The target is the chagasin family peptidase inhibitor I42 from Actinomycetes.

Target sequence: MKTSKFGAVRLAAAPVLTAATAAATAQATASAATQVVLTNLDGGRTVVAAAGGDVEVRLTAYREQGLNWSWSIPQASTPEVLKRTAGTAEPSGGARAVFHVQHPGTGKITATRHCRPNPGKACLDVVAPWKVTVDVK

Starting nanobody, numbered sequentially along the chain: QVQLQESGGGLVQPGGSLRLSCAASGSTFSGLEVGWYRQPPGKQREWVATIFKDGDTFYADSVKGRFAISRDNAKNTVYLQMNDLKPEDTAVYYCNANRGVGSSWGQGTQVTVSS

Co-folded model of the target and the binder:
Amino acid sequence: MKTSKFGAVRLAAAPVLTAATAAATAQATASAATQVVLTNLDGGRTVVAAAGGDVEVRLTAYREQGLNWSWSIPQASTPEVLKRTAGTAEPSGGARAVFHVQHPGTGKITATRHCRPNPGKACLDVVAPWKVTVDVK
Amino acid sequence: QVQLQESGGGLVQPGGSLRLSCAASGSTFSGLEVGWYRQPPGKQREWVATIFKDGDTFYADSVKGRFAISRDNAKNTVYLQMNDLKPEDTAVYYCNANRGVGSSWGQGTQVTVSS
Repeated sequence: MKTSKFGAVRLAAAPVLTAATAAATAQATASAATQVVLTNLDGGRTVVAAAGGDVEVRLTAYREQGLNWSWSIPQASTPEVLKRTAGTAEPSGGARAVFHVQHPGTGKITATRHCRPNPGKACLDVVAPWKVTVDVK
Repeated sequence: QVQLQESGGGLVQPGGSLRLSCAASGSTFSGLEVGWYRQPPGKQREWVATIFKDGDTFYADSVKGRFAISRDNAKNTVYLQMNDLKPEDTAVYYCNANRGVGSSWGQGTQVTVSS
């Protein structure tokens, strides 16, 4: 479900019988509704997005050599180009965020990963960066 | 799996410089995020710098302006140029290559900064 000017529409609408009997039938303006989804593996990429669309970031916690790695909620450094409209840290240690693509320009989305110790394991005493570059046309 | 070998560590006086190298074998660095970490005596390992596959660089605040990370894909090597070294930079320095879901570590190279 797309966000509307009413602003009340949630990201996860139920399968909608609401068809808004009136307008729902005319749907699917492609460029304004485009969603780009980025994951752990997209770090260091440059991706292209259109103004009016959204970029979603889904970072999954992972285990490496007995250490658990968790994520901060992704952020954008240029809110005039990309504005975060949703963000959550997951109980598993992953993180998600959604960014509305506002204006042409170059935006960066960054997050950090940090080690979460298992019982009896030492962790790194520092966070490490993850980032993607969004080129808005 | 990529295998990593650090080199270039040593003993240097405060204010001096060193260049560390991290050479990869078994795979190439192209497409990898490469970071330098260090473990000071008696402390946990800490992040120092990262170079992403698109060439962007990030630094810990404690080294920003003094250290520079760079990549030479033709030589399959990442460098850490360390300038204006201080006693608190004394540590074992480790190279790390990451694909976002797992990484490989080198064996480490010792850097000692002392008068």

All structures and binding effects described here were predicted by computation, and none was measured.

## Round 1: positions 54 and 98

The nanobody received two mutations, Asp54 to Glu in CDR2 and Asn98 to Ser in CDR3. Asp54 had rested against the target's Gly44 and formed a salt bridge with Lys131, while Asn98 hydrogen-bonded to the target's Arg113. The result was a large predicted loss, so the starting design remained the template. No reliable binding mode emerged, and the mutations' effects could not be separated.

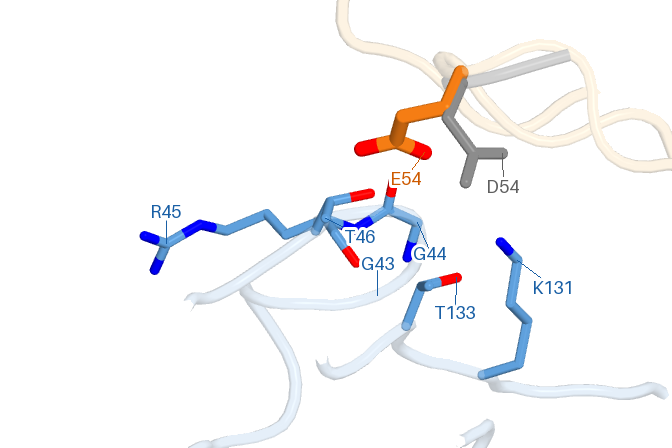
Asp54 to Glu, superimposed on the earlier pose near target Gly44 and Lys131, with the old side chain gray, the new one orange and target residues blue. Throughout, dashed lines are the polar contacts of just the one model drawn; the description keeps to bonds found in a majority of the models.

## Round 2: position 52

Phe52 to Trp changed a CDR2 ring that lay against the target's Gly44, Pro129, Trp130 and Lys131. The variant came out behind in the prediction. It could not be placed with confidence, but the larger indole may have fitted poorly among these residues.

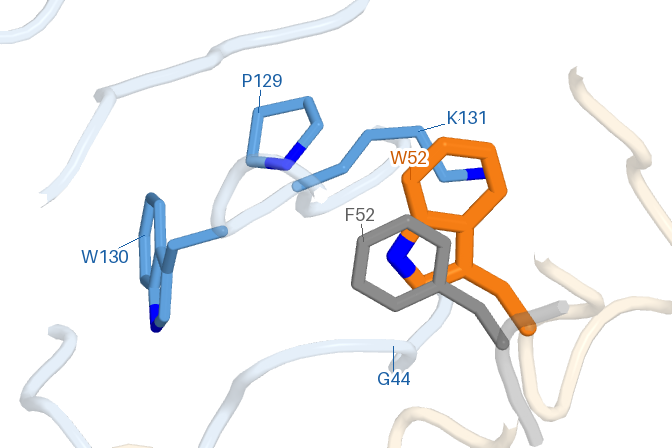
Phe52 to Trp, with target Gly44, Pro129, Trp130 and Lys131.

## Round 3: positions 56 and 103

Asp56 to Thr in CDR2 came with Ser103 to Gly in CDR3. On the target, the aspartate had formed salt bridges with Lys108 and Lys131, and the serine had hydrogen-bonded to Glu64. The pair was predicted to be damaging. The geometry was uncertain, and losing the charge, the hydroxyl or both could have been responsible.

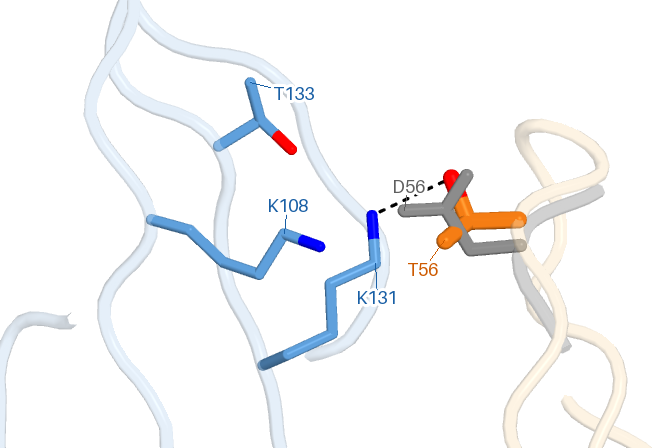
Asp56 to Thr, with target Lys108, Lys131 and Thr133.

## Round 4: position 50

Thr50, a CDR2 residue touching the target's Pro129, was mutated to Lys. This fell far behind the template in the prediction. No dependable complex was obtained, though a long, positive side chain would plausibly be hard to accommodate against a nonpolar proline ring.

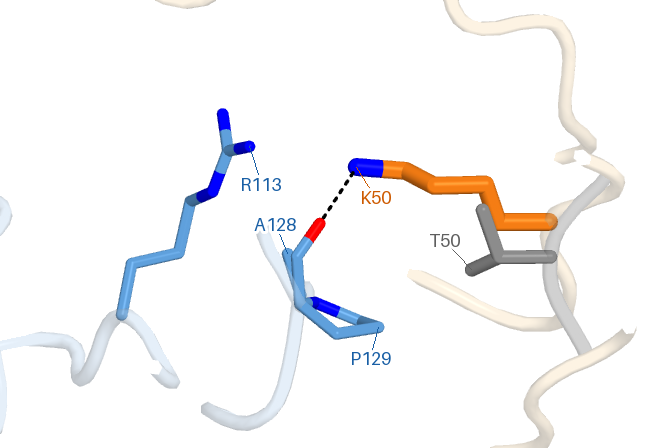
Thr50 to Lys, with target Arg113, Ala128 and Pro129.

## Round 5: position 53

Lys53 to Arg altered a CDR2 residue that hydrogen-bonded to the target's Gly43 backbone and leaned on Gly44. It gave a predicted gain and became the template. Arginine kept those contacts, added a hydrogen bond to the target's Leu41 backbone and lay against its Arg45. The guanidinium group, with its several donors, probably suited this stretch of backbone better than an amine did.

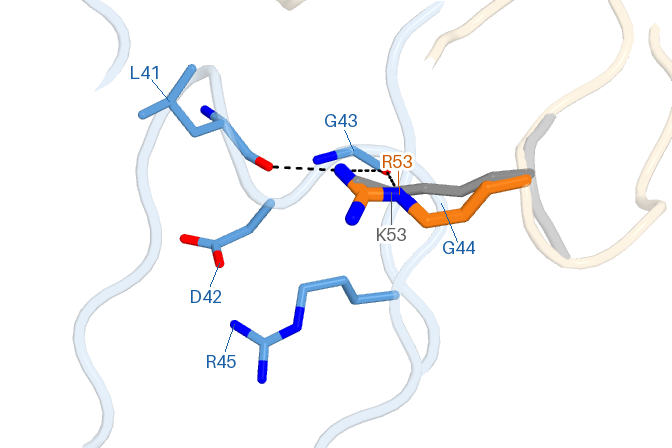
Lys53 to Arg, with target residues Leu41 through Arg45.

## Round 6: position 52

Phe52 to Trp was tried on the new template, again replacing the ring beside the target's Gly44, Pro129, Trp130 and Lys131. The predicted loss was large. Tryptophan reached the target's Gly43 but left Trp130, and the binder's Trp47 and Thr50 lost contact with Pro129. The binder's Arg53 also came close to the like-charged target Arg45, suggesting that the extra bulk displaced its neighbours.

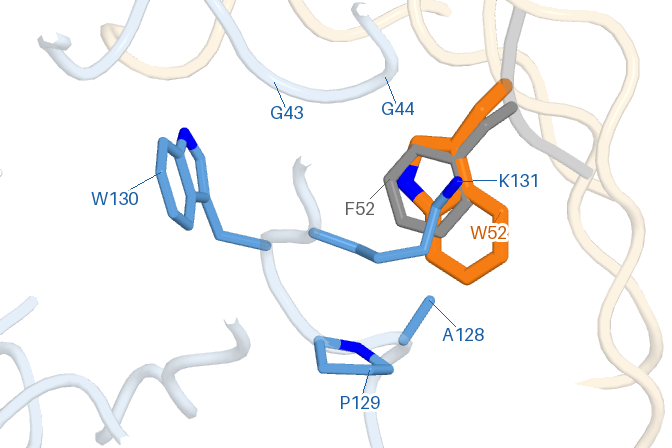
Phe52 to Trp, with target Gly43, Gly44 and Ala128 through Lys131.

## Round 7: position 58

Phe58 to Trp enlarged another CDR2 ring, which had covered the target's Pro129 and Lys131. It came out behind in the prediction. The indole kept those contacts and reached the target's Thr110, but the binder's Asn98 lost its bond to Arg113, and Arg53 again approached the target's Arg45. These shifts may have outweighed the added contact.

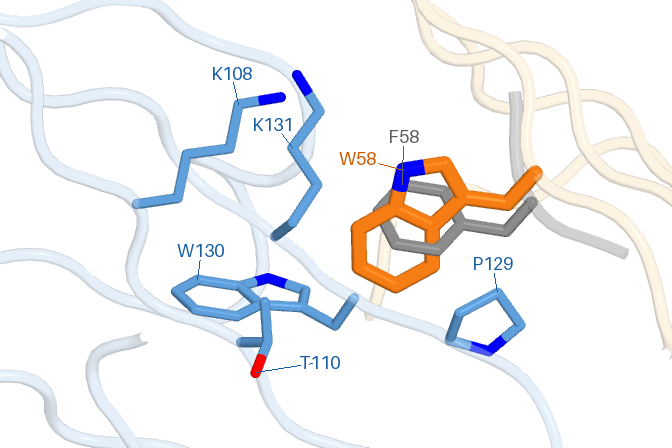
Phe58 to Trp, with target Thr110, Pro129 and Lys131.

## Round 8: position 54

Asp54 to Ser replaced the acid that touched the target's Gly44 and paired with Lys131. This was predicted to be severely damaging. No trustworthy pose was found, but serine cannot form a salt bridge, so the missing carboxylate was a likely cause.

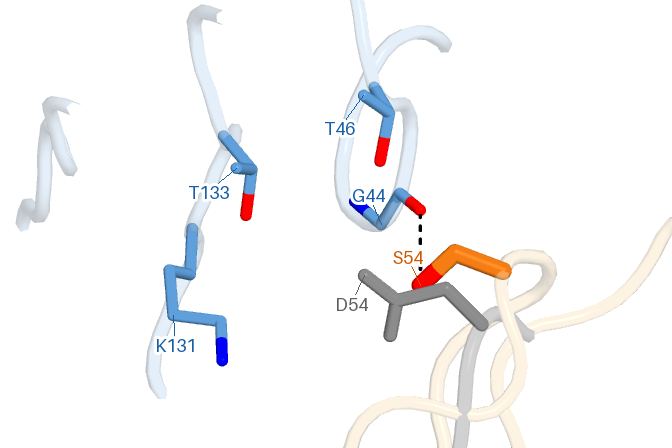
Asp54 to Ser, with target Gly44, Thr46, Lys131 and Thr133.

## Round 9: positions 33 and 101

Glu33 to Asn in CDR1 was combined with Val101 to Ile in CDR3. On the target, the glutamate had formed a salt bridge with Arg113, and the valine had sat against Asn40 and Leu41. The variant came out ahead in the prediction, and both mutations were carried forward.

Asn33 hydrogen-bonded to the target's Gly43 backbone, while Ile101 kept valine's contacts and extended to Tyr62. The binder's Asp54 gained hydrogen bonds to the target's Gly44 backbone and Thr46, plus contact with its Arg45, although the binder's Asn98 and Gly100 lost hydrogen bonds. Closer seating on the glycine loop and more nonpolar contact may both have helped, but neither mutation was tested alone.

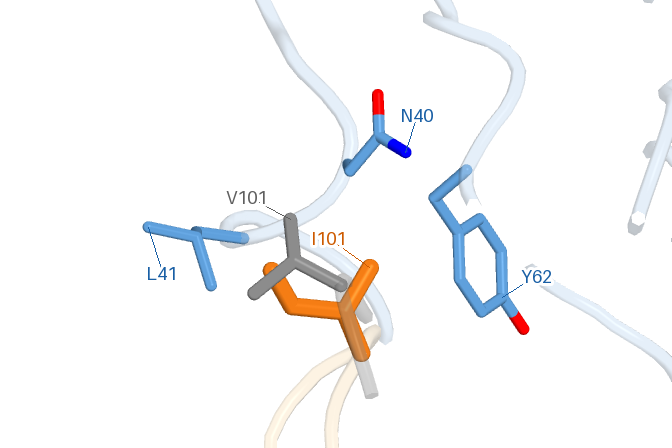
Val101 to Ile, with target Asn40, Leu41 and Tyr62.

## Round 10: positions 33 and 53

Asn33 to Glu and Arg53 to Lys restored two starting residues. Both outgoing residues had bonded to the target's Gly43 backbone, and the arginine also to Leu41. The outcome was a predicted loss. Glu33 recovered its salt bridge with the target's Arg113, but Lys53 only grazed Gly44, and the binder's Asp54 gave up its recent contacts. Holding the glycine loop apparently mattered more than that ion pair.

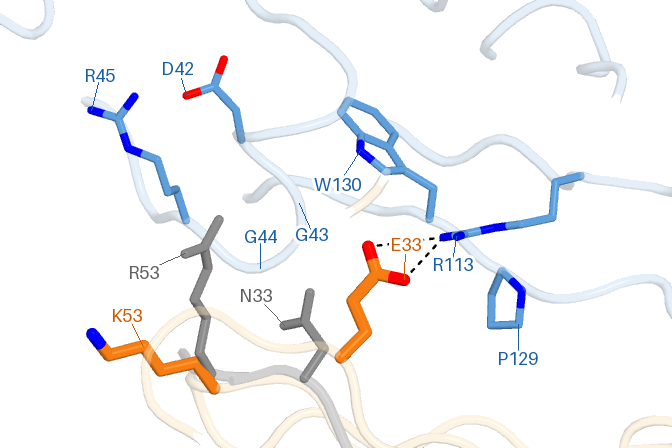
Arg53 to Lys and Asn33 to Glu, with target Gly43, Gly44, Arg45 and Arg113.

## Round 11: positions 56 and 99

Asp56 to Ile was paired with Arg99 to Lys in CDR3. Asp56 had bridged the target's Lys108 and Lys131, whereas Arg99 only brushed its Asn40, Leu41 and Gly43. The prediction put this variant far behind. Its placement was unreliable; a hydrocarbon facing the lysines seemed the likelier cause, though that mutation was not isolated.

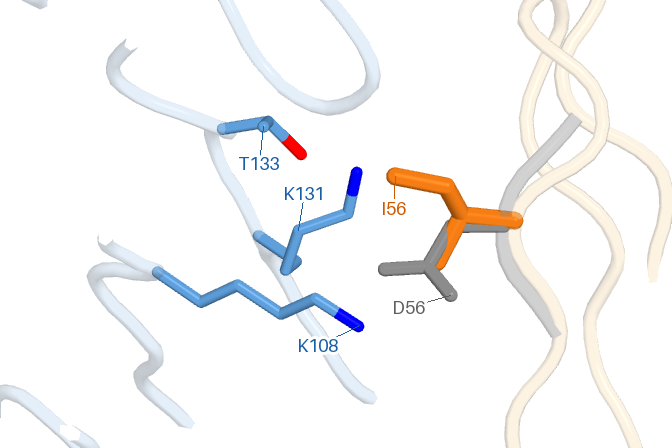
Asp56 to Ile, superimposed on the earlier pose, with target Lys108, Lys131 and Thr133.

## Round 12: position 54

Asp54 to Asn neutralised a residue that by now touched the target's Gly44, Arg45, Thr46 and Thr133 and paired with Lys131. The mutation was predicted to be damaging. Asparagine still held Gly44 through Thr46, but lost the Thr133 bond and the salt bridge, and the binder's Asp56 also parted from Lys131. Aspartate's shape thus seemed sufficient for the loop, with its charge needed for the lysine.

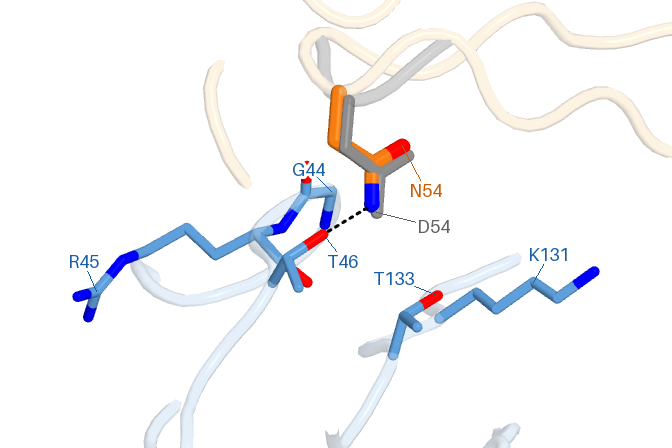
Asp54 to Asn, with target Gly44, Arg45, Thr46, Lys131 and Thr133.

## Round 13: position 98

Asn98, now only in marginal contact with the target's Arg113, was mutated to Leu. A predicted loss followed. Leucine was equally peripheral, so local contacts did not explain the result, although the binder's Asp54 lost its hold on the target's Gly44 and Arg45.

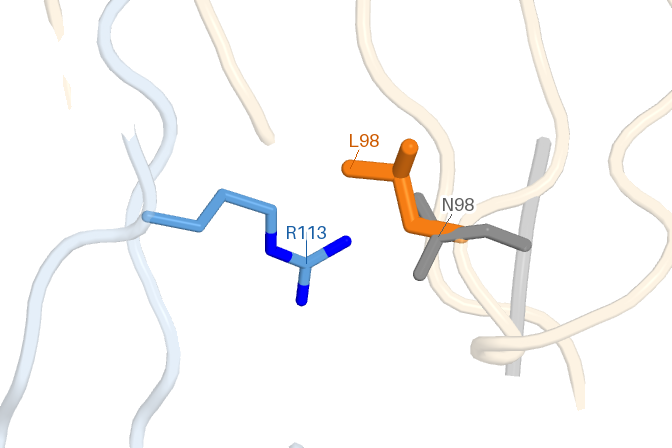
Asn98 to Leu, with target Arg113.

## Round 14: position 33

Asn33 to Ser shortened the side chain that bonded to the target's Gly43 backbone. It brought a large predicted loss. Serine made no lasting contact, and the binder's Asp54 lost its hydrogen bonds to the target's Gly44 and Thr46, even as CDR3 regained earlier ones. Asparagine probably had the reach and the donor group to secure this loop.

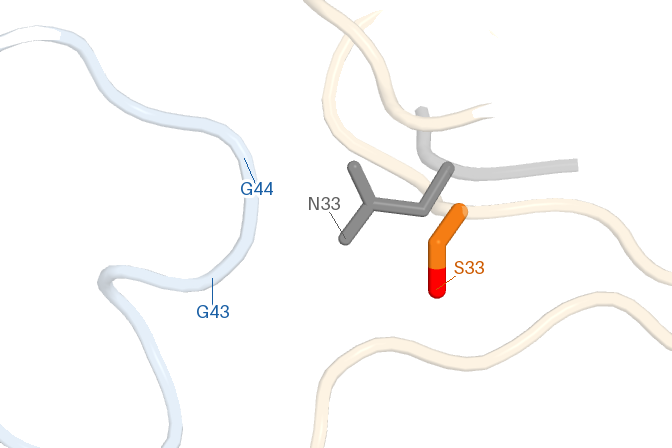
Asn33 to Ser, with target Gly43 and Gly44.

## Round 15: position 56

Asp56 to Arg reversed the charge that paired with the target's Lys108 and Lys131. This was predicted to be highly damaging. No convincing complex emerged, and repulsion from the lysines was the simplest interpretation.

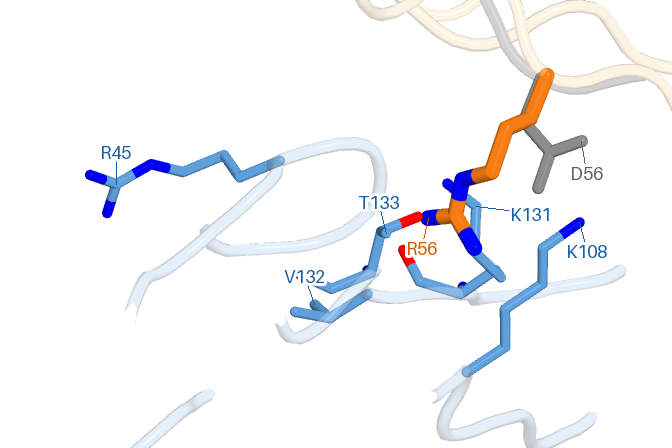
Asp56 to Arg, superimposed on the earlier pose, with target Arg45, Lys108 and Lys131.

## Round 16: position 56

Asp56 to Glu lengthened the acid facing the same target lysines. The variant came out behind in the prediction. Its salt bridges survived, but the binder's Asp54 lost hydrogen bonds to the target's Gly44 and Thr46 and contact with its Arg45. The extra methylene may have nudged CDR2 out of position.

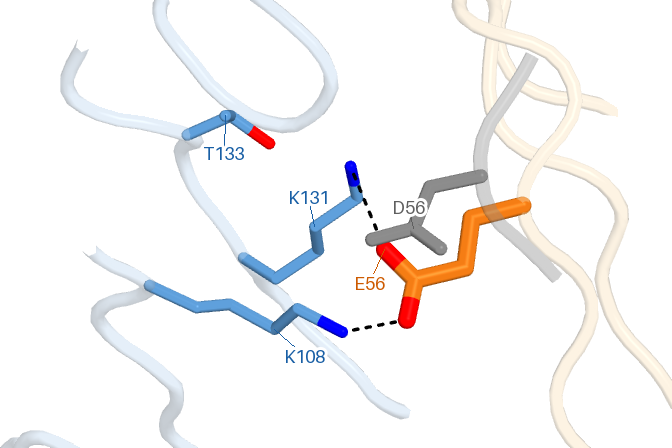
Asp56 to Glu, with target Lys108, Lys131 and Thr133.

## Round 17: position 50

Thr50 to Leu changed a residue that now only skimmed the target's Pro129. It was predicted to be advantageous and entered the template. Leucine itself made only faint contact with the target's Ala128 and Pro129. In the nanobody framework, however, Tyr37 met the target's Leu124, Glu46 met Val126, and Trp47 formed a backbone hydrogen bond with that valine. The benefit may therefore have been indirect, and it came despite the binder's Phe52 leaving Trp130.

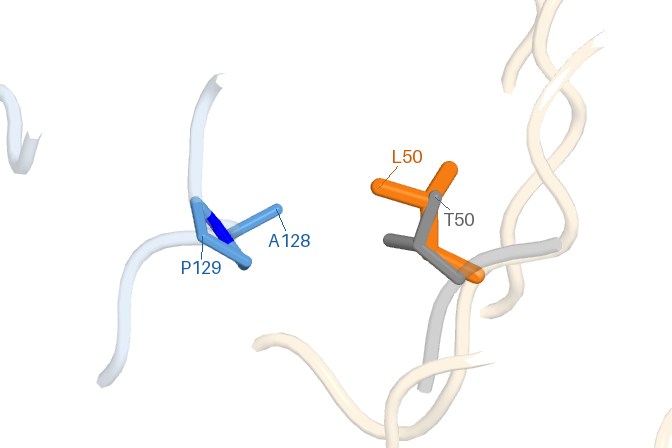
Thr50 to Leu, with target Ala128 and Pro129.

## Round 18: position 100

Gly100 to Pro replaced a CDR3 residue whose backbone hydrogen-bonded to the target's Arg113. The prediction showed a large loss. Proline lay against the target's Asn40 and Leu41 instead, while the binder's Ile101 left Asn40 and Gly102 lost its bond to the target's Glu64. The rigid ring probably forced a less suitable loop conformation.

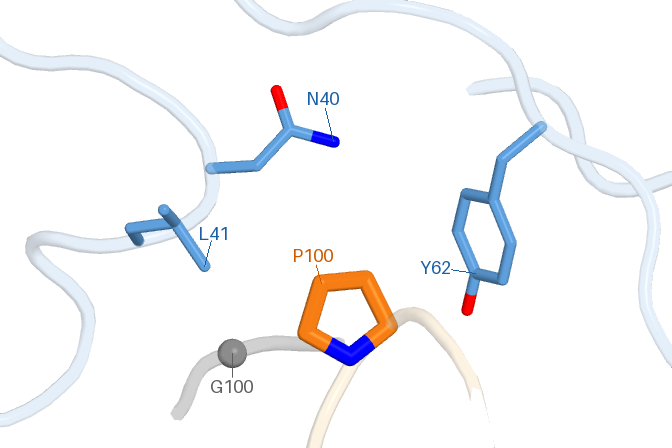
Gly100 to Pro, with the earlier binder superimposed on the new pose beside target Asn40, Leu41 and Tyr62.

## The final design and what the target favors

The best design came from round 17. It carried Glu33 to Asn, Thr50 to Leu, Lys53 to Arg and Val101 to Ile, and finished far ahead of the start in the prediction, with a confidently modelled interface.

Final sequence: QVQLQESGGGLVQPGGSLRLSCAASGSTFSGLNVGWYRQPPGKQREWVALIFRDGDTFYADSVKGRFAISRDNAKNTVYLQMNDLKPEDTAVYYCNANRGIGSSWGQGTQVTVSS

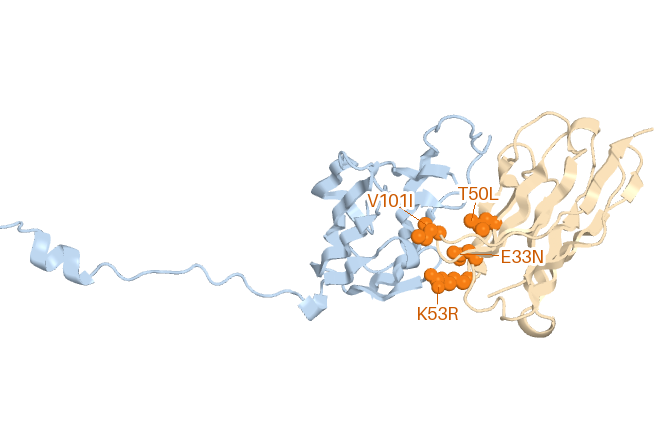
The final complex, with the target pale blue, the binder pale orange and side chains that differ from the start as orange spheres.

The predictions favored a binder that hydrogen-bonded along the target's Leu41 to Thr46 segment, using an amide at position 33, arginine at 53 and aspartate at 54. Short acids at 54 and 56 best suited the target's Lys131 and Lys108. Among nonpolar residues, the preference was for phenylalanine at 52 and 58 and leucine at 50, with isoleucine at 101 reaching the target's Tyr62, though its separate benefit was untested. The framework's Tyr37, Arg45 and Trp47, never mutated, lined the target's Leu124 to Pro129 loop.

The predictions disfavored tryptophan at 52 or 58, positive charge at 50 or 56, neutralising Asp54, lengthening Asp56, serine at 33, leucine at 98 and proline at 100. A new local contact tended not to pay when it came with lost contacts elsewhere.